# Antibody Fv variants against a RelE/ParE family toxin

The target is a type II toxin-antitoxin system RelE/ParE family toxin.

Target sequence: MPNVKWTNKAQKQLRNIDSGDIEHVYEEGNALKNFPNVKKDIKALKGKGRKYRLRVGNYRLIFAWVKGDPVIIQIQAVLRRTSRTY

Starting Fv, numbered sequentially along each chain: VH: EVQLVESGAEVKKPGSSVKVSCKASGYTADVKSLHWVRQAPGQGLEWMGGILLEISFAYYAQKFQGRVTITADESTSTAYMELSSLRSEDTAVYYCARLVTGNEYGFDVWGQGTTVTVSS VL: QSALTQPASVSGSLGQSVTISCTGTSSDVGDLKYVSWYQQHPGKAPNLMIYESNRGSGVSNRFSGSKSGNTASLTISGLQAEDEADYYCSSLAPGEPLVFGGGTKLTVL

The two are predicted to dock like this:
């Protein structure tokens, strides 16, 4: 079974999201233990090797699939959807 | 399958602090967060804060920000809640509880409660 | 100062049905998320009855939950004497990760 790990950067970013969303975002990230066998809003990031984006409401979780025994699913970032592009 | 056992009752003076523990036992792999809910005599339930055990990530209700600190020892599946600068209105039963996960939320396992009495 | 409002008390006769409401108290609450319901008998810890569309473990199908917009409801059918207790709703709210309603005392007549 893959292990899900959260980088220090991802944990810091998790502290800065809306507090009402913390448990849900954390749970959704941990559910990646079943990747790639999950039915979630996931896209591969082009040109980034084995990096992916999981959408959770207004947030994006950036994660990497790290080959090993067991495989590691590394949550590298928790990003808010950009609302300032206009 | 999961049980939460809290530390014993406390009698405290105003201005002091109290630290309540909550130990999870049984199938602790399913205990990913622990939360603290208090209830003053004759009053309702009041969420105080919680902690994500694996990463020791604590977060709090706005009312308690600055007075409450929640910590954890993952190796013993134990969380601790410390409430400082106690006042008489902090007299309450303090519960710990596990939050069920899986896209639907509820506190399905509760500790027995710790009675904290603040009196002069 | 709960963001969720419940009636202070409701009552019903044995065998009847009652409904307990839980309503967001500000325009910024919006639709309730992750609503759960708890029963508490005197001197005991709360017991999870309903979380979203699910019943807690061992909870009778006489208990059901629903929600629409910023209002959630707990319905108890076929009232029995042991249903007499305090009932609390809980939900996510803006600015607070988890919030409880003020509680409702159910009296069975």
């Amino acid at each position: 079974m893959p292990n899900v790990k959260w980088t220090n950067k991802a944990q810091k970013q998790l502290r800065n999201i809306d507090s009402g969303d913390i448990e849900h975002v954390y749970e959704e990230g941990n559910a990646l233990k079943n990747f790639p066998n999950v039915k979630k809003d996931i896209k591969a990031l082009k040109g980034k090797g084995r990096k992916y984006r999981l959408r959770v409401g207004n947030y994006r979780l950036i994660f990497a699939w790290v080959k090993g025994d067991p495989v590691i699913i590394q949550i590298q970032a928790v990003l808010r959807r950009t609302s300032r592009t206009y | 399958e999961v049980q939460l056992v809290e530390s014993g009752a406390e009698v405290k003076k105003p201005g002091s602090s109290v630290k309540v523990s909550c130990k999870a036992s049984g199938y602790t792999a399913d205990v990913k967060s622990l939360h603290w809910v208090r209830q003053a005599p004759g009053q309702g339930l009041e969420w105080m804060g919680g902690i994500l055990l694996e990463i020791s990530f604590a977060y709090y209700a706005q009312k308690f920000q600055g007075r409450v600190t929640i910590t954890a020892d993952e190796s013993t599946s134990t969380a601790y809640m410390e409430l400082s600068s106690l006042r008489s209105e902090d007299t309450a039963v303090y519960y710990c509880a596990r939050l069920v996960t899986g896209n639907e939320y509820g506190f399905d396992v509760w500790g027995q409660g710790t009675t904290v009495t603040v009196s002069s | 100062q709960s963001a969720l409002t419940q009636p202070a008390s409701v009552s019903g006769s044995l065998g009847q049905s009652v409904t307990i409401s839980c309503t967001g108290t500000s325009s910024d609450v919006g639709d309730l998320k992750y609503v759960s319901w708890y029963q508490q008998h005197p001197g005991k810890a709360p017991n999870l009855m309903i979380y979203e569309s699910n019943r807690g473990s061992g909870v009778s199908n006489r208990f059901s939950g629903s929600k629409s917009g910023n209002t959630a409801s707990l319905t108890i059918s076929g009232l029995q004497a042991e249903d007499e207790a305090d009932y609390y709703c809980s939900s996510l709210a803006p600015g607070e990760p988890l919030v409880f309603g003020g509680g409702t005392k159910l009296t069975v007549l």

All structures and binding effects described here are computed predictions, not measurements.

## Light P97A

Light P97, in CDR-L3, grazes target S19 and G20. With alanine in its place, predicted binding gets better, and the mutant becomes the working design. Light A97 only brushes target S19, so direct contacts do not explain the gain. Removing the proline ring may let the loop settle more comfortably.

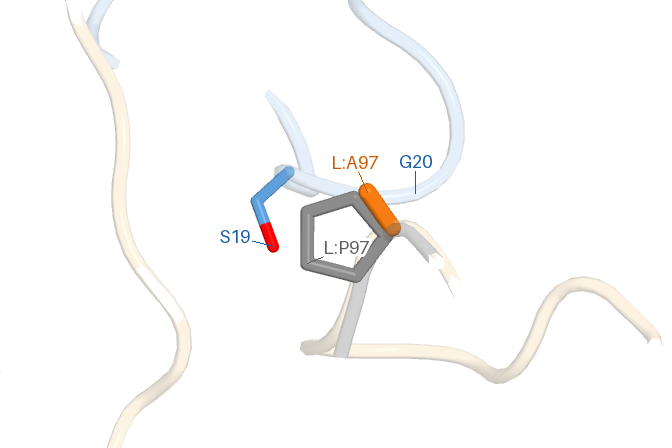
Light P97A beside target S19 and G20, with the old side chain gray, the new one orange and target residues blue. The close-ups each come from a single predicted structure, whose polar contacts are dashed; the text follows the consensus of the predictions, so the two can differ.

## Heavy G102S

Heavy G102, in CDR-H3, hydrogen-bonds through its backbone to target E27. Modelled binding is essentially unaffected by serine here, and the working design keeps glycine. Heavy S102 has no lasting contact with the target, which suggests that the backbone bond contributes little.

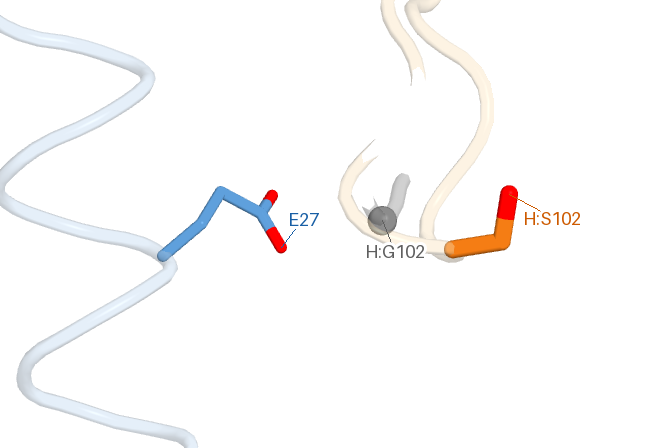
Heavy G102S with target E27.

## Light G95K

Light G95, in CDR-L3, makes marginal contact with target D18. Once lysine is introduced, the Fv is predicted to bind much more tightly, and the edit is carried forward.

Light K95 itself only skims target S19. However, light P94 gains backbone-to-backbone hydrogen bonds with target S19 and G20, and light A97 now rests against target S19. The benefit probably comes from a better-seated loop, outweighing a lost hydrogen bond between heavy E54 and target Y26.

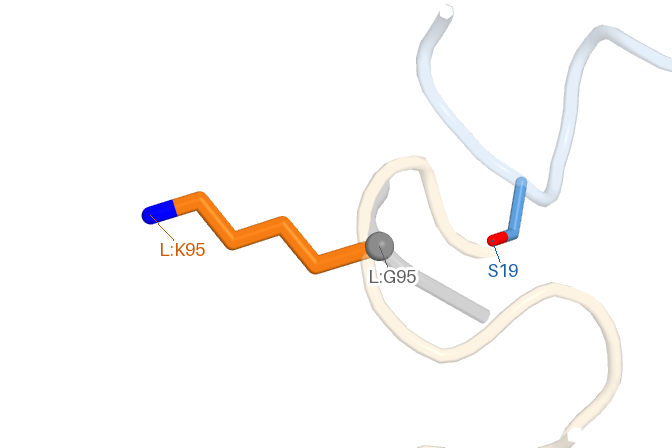
Light G95K with target S19.

## Heavy F57R

Heavy F57, in CDR-H2, lies against target L14, R15 and I22. The computed consequence of arginine here is a loss in binding, so phenylalanine stays.

Heavy R57 hydrogen-bonds to the backbone of target R15 and I17 and still contacts R15 and I22, but leaves L14. The pose shifts, and heavy S33 and H35 lose their hydrogen bonds to target E23. The new polar contacts apparently do not repay these losses.

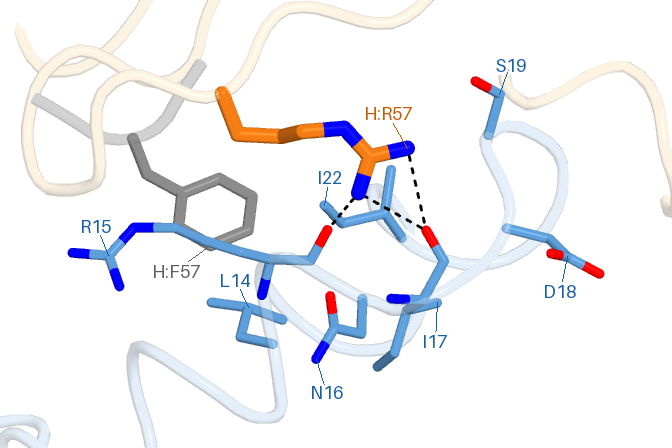
Heavy F57R with target residues including L14, R15, I17 and I22.

## Heavy F57L

Leucine replaces the same heavy F57 ring that covers target L14, R15 and I22. This mutant is expected to bind about as tightly as the working design, which remains unchanged.

Heavy L57 reaches target L14 and R15 but not I22. Heavy E54 regains its bond to target Y26, while heavy A58 loses a backbone bond to target R15. A smaller hydrophobic side chain seems sufficient for this patch.

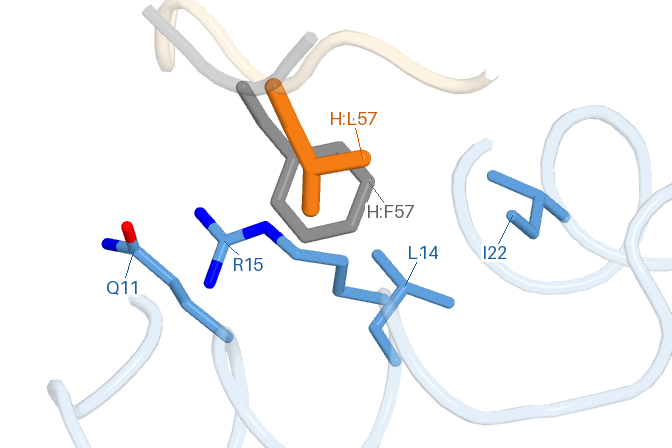
Heavy F57L with target Q11, L14, R15 and I22.

## Heavy Y59V

Heavy Y59, in CDR-H2, sits against target I22 and E23 and hydrogen-bonds to E23. With valine there, predicted binding gets worse, and the edit is dropped. Heavy V59 touches only target E23, and the Fv adopts a different pose. Valine's short reach and lack of a hydroxyl are plausible causes.

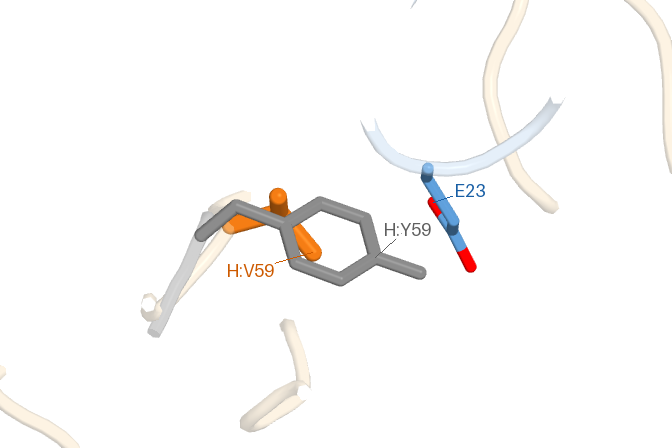
Heavy Y59V with target E23, the old binder laid onto the new pose.

## Heavy F57D

Aspartate replaces heavy F57, whose ring contacts target L14, R15 and I22. Modelled binding suffers severely, and the working design keeps phenylalanine.

The mutant cannot be placed reliably on the target, so its contacts are unknown. A short, charged group is probably costly to bury against leucine and isoleucine. That would fit the tolerance of leucine and the setback with arginine.

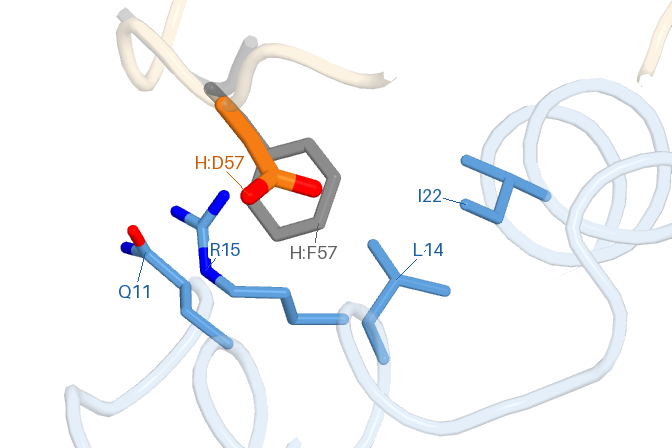
Heavy F57D laid onto the earlier design's pose, with target Q11, L14, R15 and I22.

## Heavy L52H

Heavy L52, in CDR-H2, leans on target Y26. Once histidine takes its place, the Fv is predicted to bind far more loosely, and the edit is not kept. No dependable pose emerges from which to read contacts. A rigid, polar ring may fit poorly where leucine offers the tyrosine a nonpolar surface.

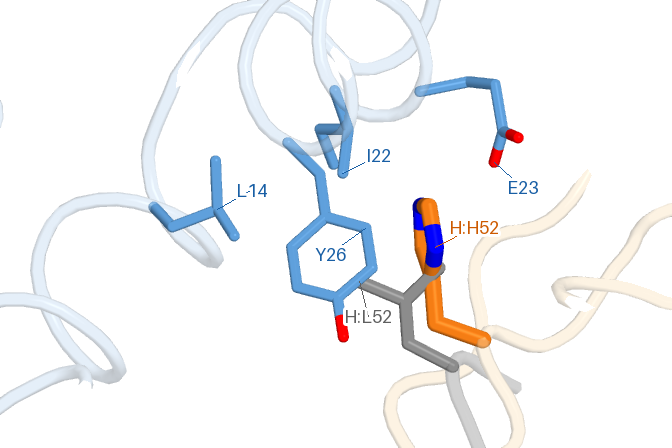
Heavy L52H with target L14, I22, E23 and Y26.

## Heavy I55W

Heavy I55, in CDR-H2, nestles against target Q11 and Y26. The computed effect of tryptophan is a large loss in binding, so isoleucine stays.

Heavy W55 keeps those partners and adds target W6 and L14. Elsewhere, heavy H35 no longer packs against target E23, and heavy A58 loses its backbone bond to target R15. The bulky indole may gain its extra reach at the cost of unsettling the surrounding fit.

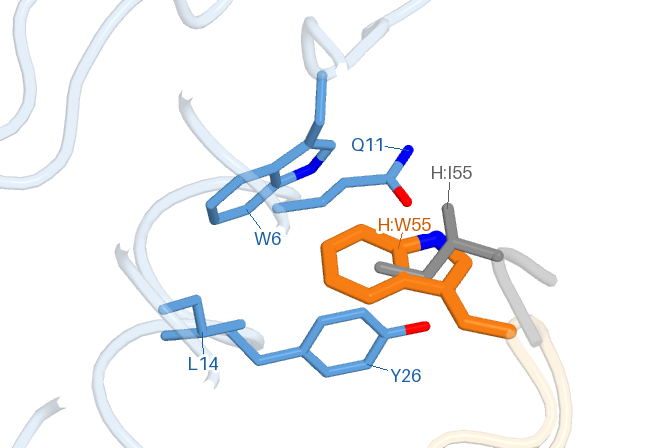
Heavy I55W with target W6, Q11, L14 and Y26.

## Heavy S33Y

Heavy S33, in CDR-H1, hydrogen-bonds to target E23. The tyrosine mutant is expected to bind less tightly than the working design and is set aside.

Heavy Y33 spreads across target E23, Y26 and E27, and its hydrogen bond goes to E27 instead. Heavy H35 and L99 lose their packing against target E23. The larger residue likely disturbs the arrangement around that glutamate.

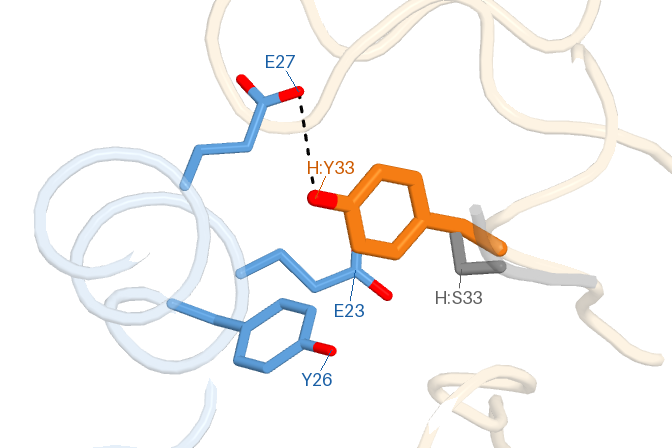
Heavy S33Y with target E23, Y26 and E27.

## Heavy H35R

Heavy H35, in CDR-H1, both touches and hydrogen-bonds to target E23. With arginine substituted, predicted binding gets much worse, and histidine is retained. The modelled complex is too uncertain to assign contacts. Although arginine complements glutamate in charge, it may be too long for the space available.

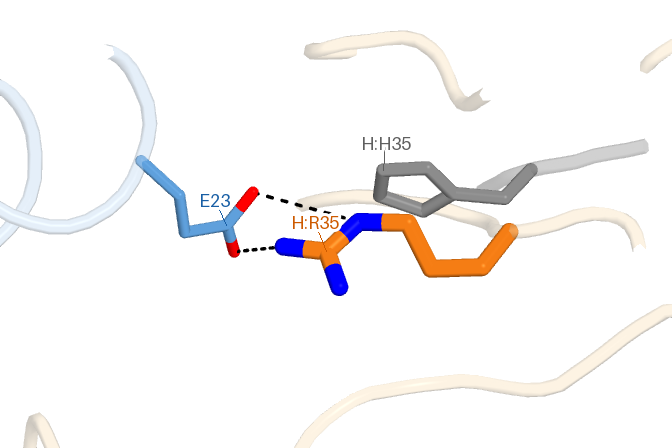
Heavy H35R with target E23.

## Light P94K

Light P94, in CDR-L3, rests on target D18 and forms backbone-to-backbone hydrogen bonds with target S19 and G20. Modelled binding improves with lysine, and the edit joins the working design.

Light K94 makes the same contacts, so these leave the gain unexplained. A positive charge near target D18 may help, as may a less constrained backbone.

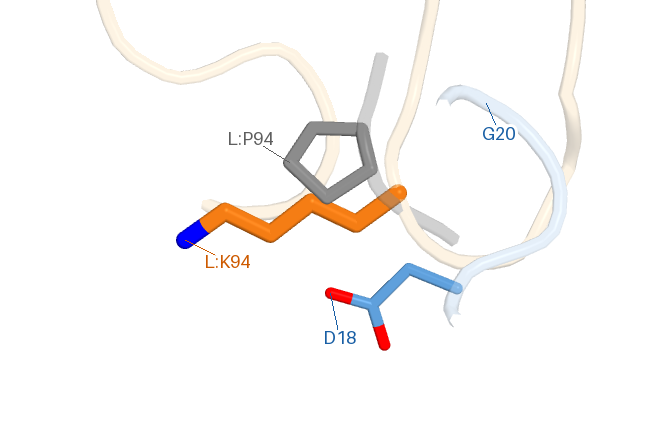
Light P94K with target D18 and G20.

## Heavy Y59M

Methionine replaces heavy Y59, which contacts target I22 and E23 and hydrogen-bonds to the latter. Once this edit is made, the Fv is predicted to bind far more loosely, so tyrosine stays.

Heavy M59 retains only target I22. Some packing appears elsewhere, but light K94 loses its backbone bond to target G20. Like valine, methionine cannot reproduce the hydroxyl's bond to target E23, a likely common cause.

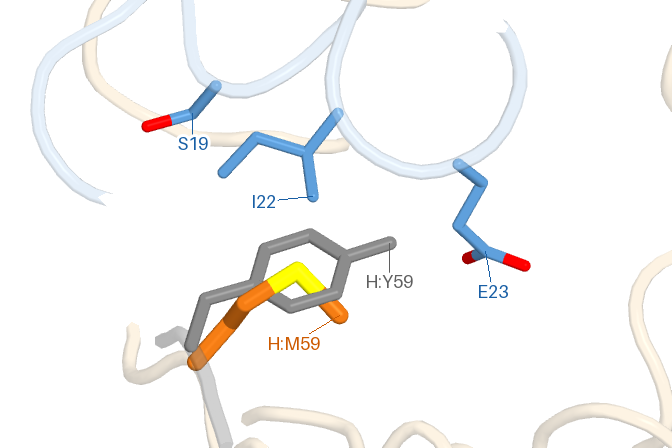
Heavy Y59M with target S19, I22 and E23.

## Heavy E104A

Heavy E104, in CDR-H3, has no persistent contact with the target. Alanine makes no appreciable difference to computed binding, and the working design keeps glutamate.

Heavy A104 is similarly uninvolved, although neighboring heavy Y105 trades its contacts with target H24 for packing against target E23. The side chain at heavy position 104 appears to matter little.

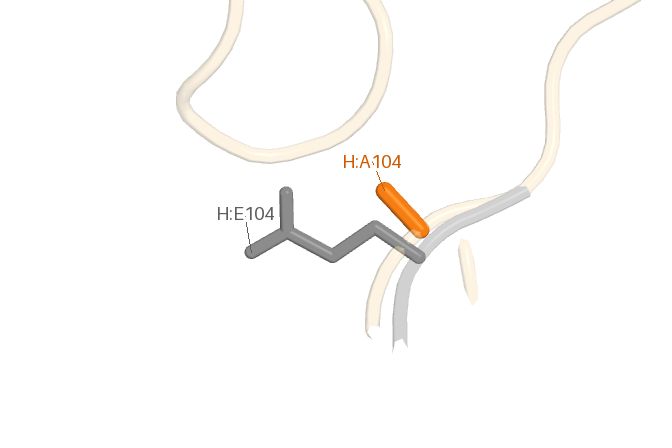
Heavy E104A, with no target residue close enough to be drawn.

## Heavy I55N

Asparagine replaces heavy I55, which fits against target Q11 and Y26. This mutant is expected to bind much less tightly than the working design and is not adopted.

Heavy N55 touches and hydrogen-bonds to target Y26 but leaves Q11. Heavy F57 also loses target I22, and heavy L99 loses target E23. Taken with the tryptophan result, this suggests a need for both hydrophobicity and moderate size.

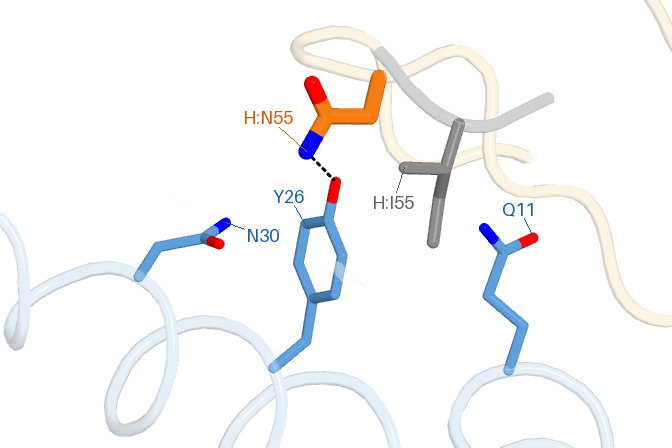
Heavy I55N with target Q11, Y26 and N30.

## Light P94K + G95K + P97A

The best design of the series carries light P94K + G95K + P97A with an unchanged heavy chain. It is predicted to bind far better than the starting Fv, and its interface is modelled with confidence.

Final sequence: VH: EVQLVESGAEVKKPGSSVKVSCKASGYTADVKSLHWVRQAPGQGLEWMGGILLEISFAYYAQKFQGRVTITADESTSTAYMELSSLRSEDTAVYYCARLVTGNEYGFDVWGQGTTVTVSS VL: QSALTQPASVSGSLGQSVTISCTGTSSDVGDLKYVSWYQQHPGKAPNLMIYESNRGSGVSNRFSGSKSGNTASLTISGLQAEDEADYYCSSLAKKEALVFGGGTKLTVL

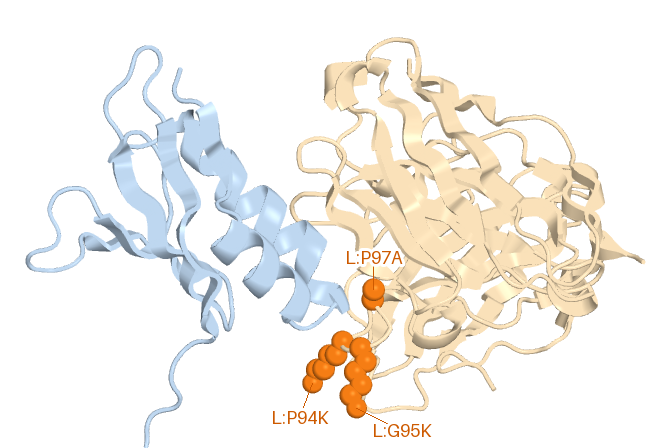
The whole final complex, with the target pale blue, the binder pale orange and side chains that differ from the start as orange spheres.

The predictions favor a binder that surrounds target E23 with well-fitted hydrogen-bond donors: serine at heavy 33, histidine at heavy 35 and tyrosine at heavy 59. Beside them, the helical surface of target Q11, L14, R15, I22 and Y26 is best matched by hydrophobic side chains: leucine at heavy 52, isoleucine at heavy 55, and phenylalanine or leucine at heavy 57.

Opposite target D18 to G20, the predictions favor lysines at light 94 and 95 and alanine at light 97, in a loop that engages largely through its backbone. Heavy 102 and 104 tolerate the small residues tried.

The edits to avoid are those that put charged or polar groups on the hydrophobic patch, add bulk at heavy 33, 35 or 55, or remove the tyrosine at heavy 59. Extra local contacts do not improve predicted binding in these mutants when the fit around target E23 deteriorates.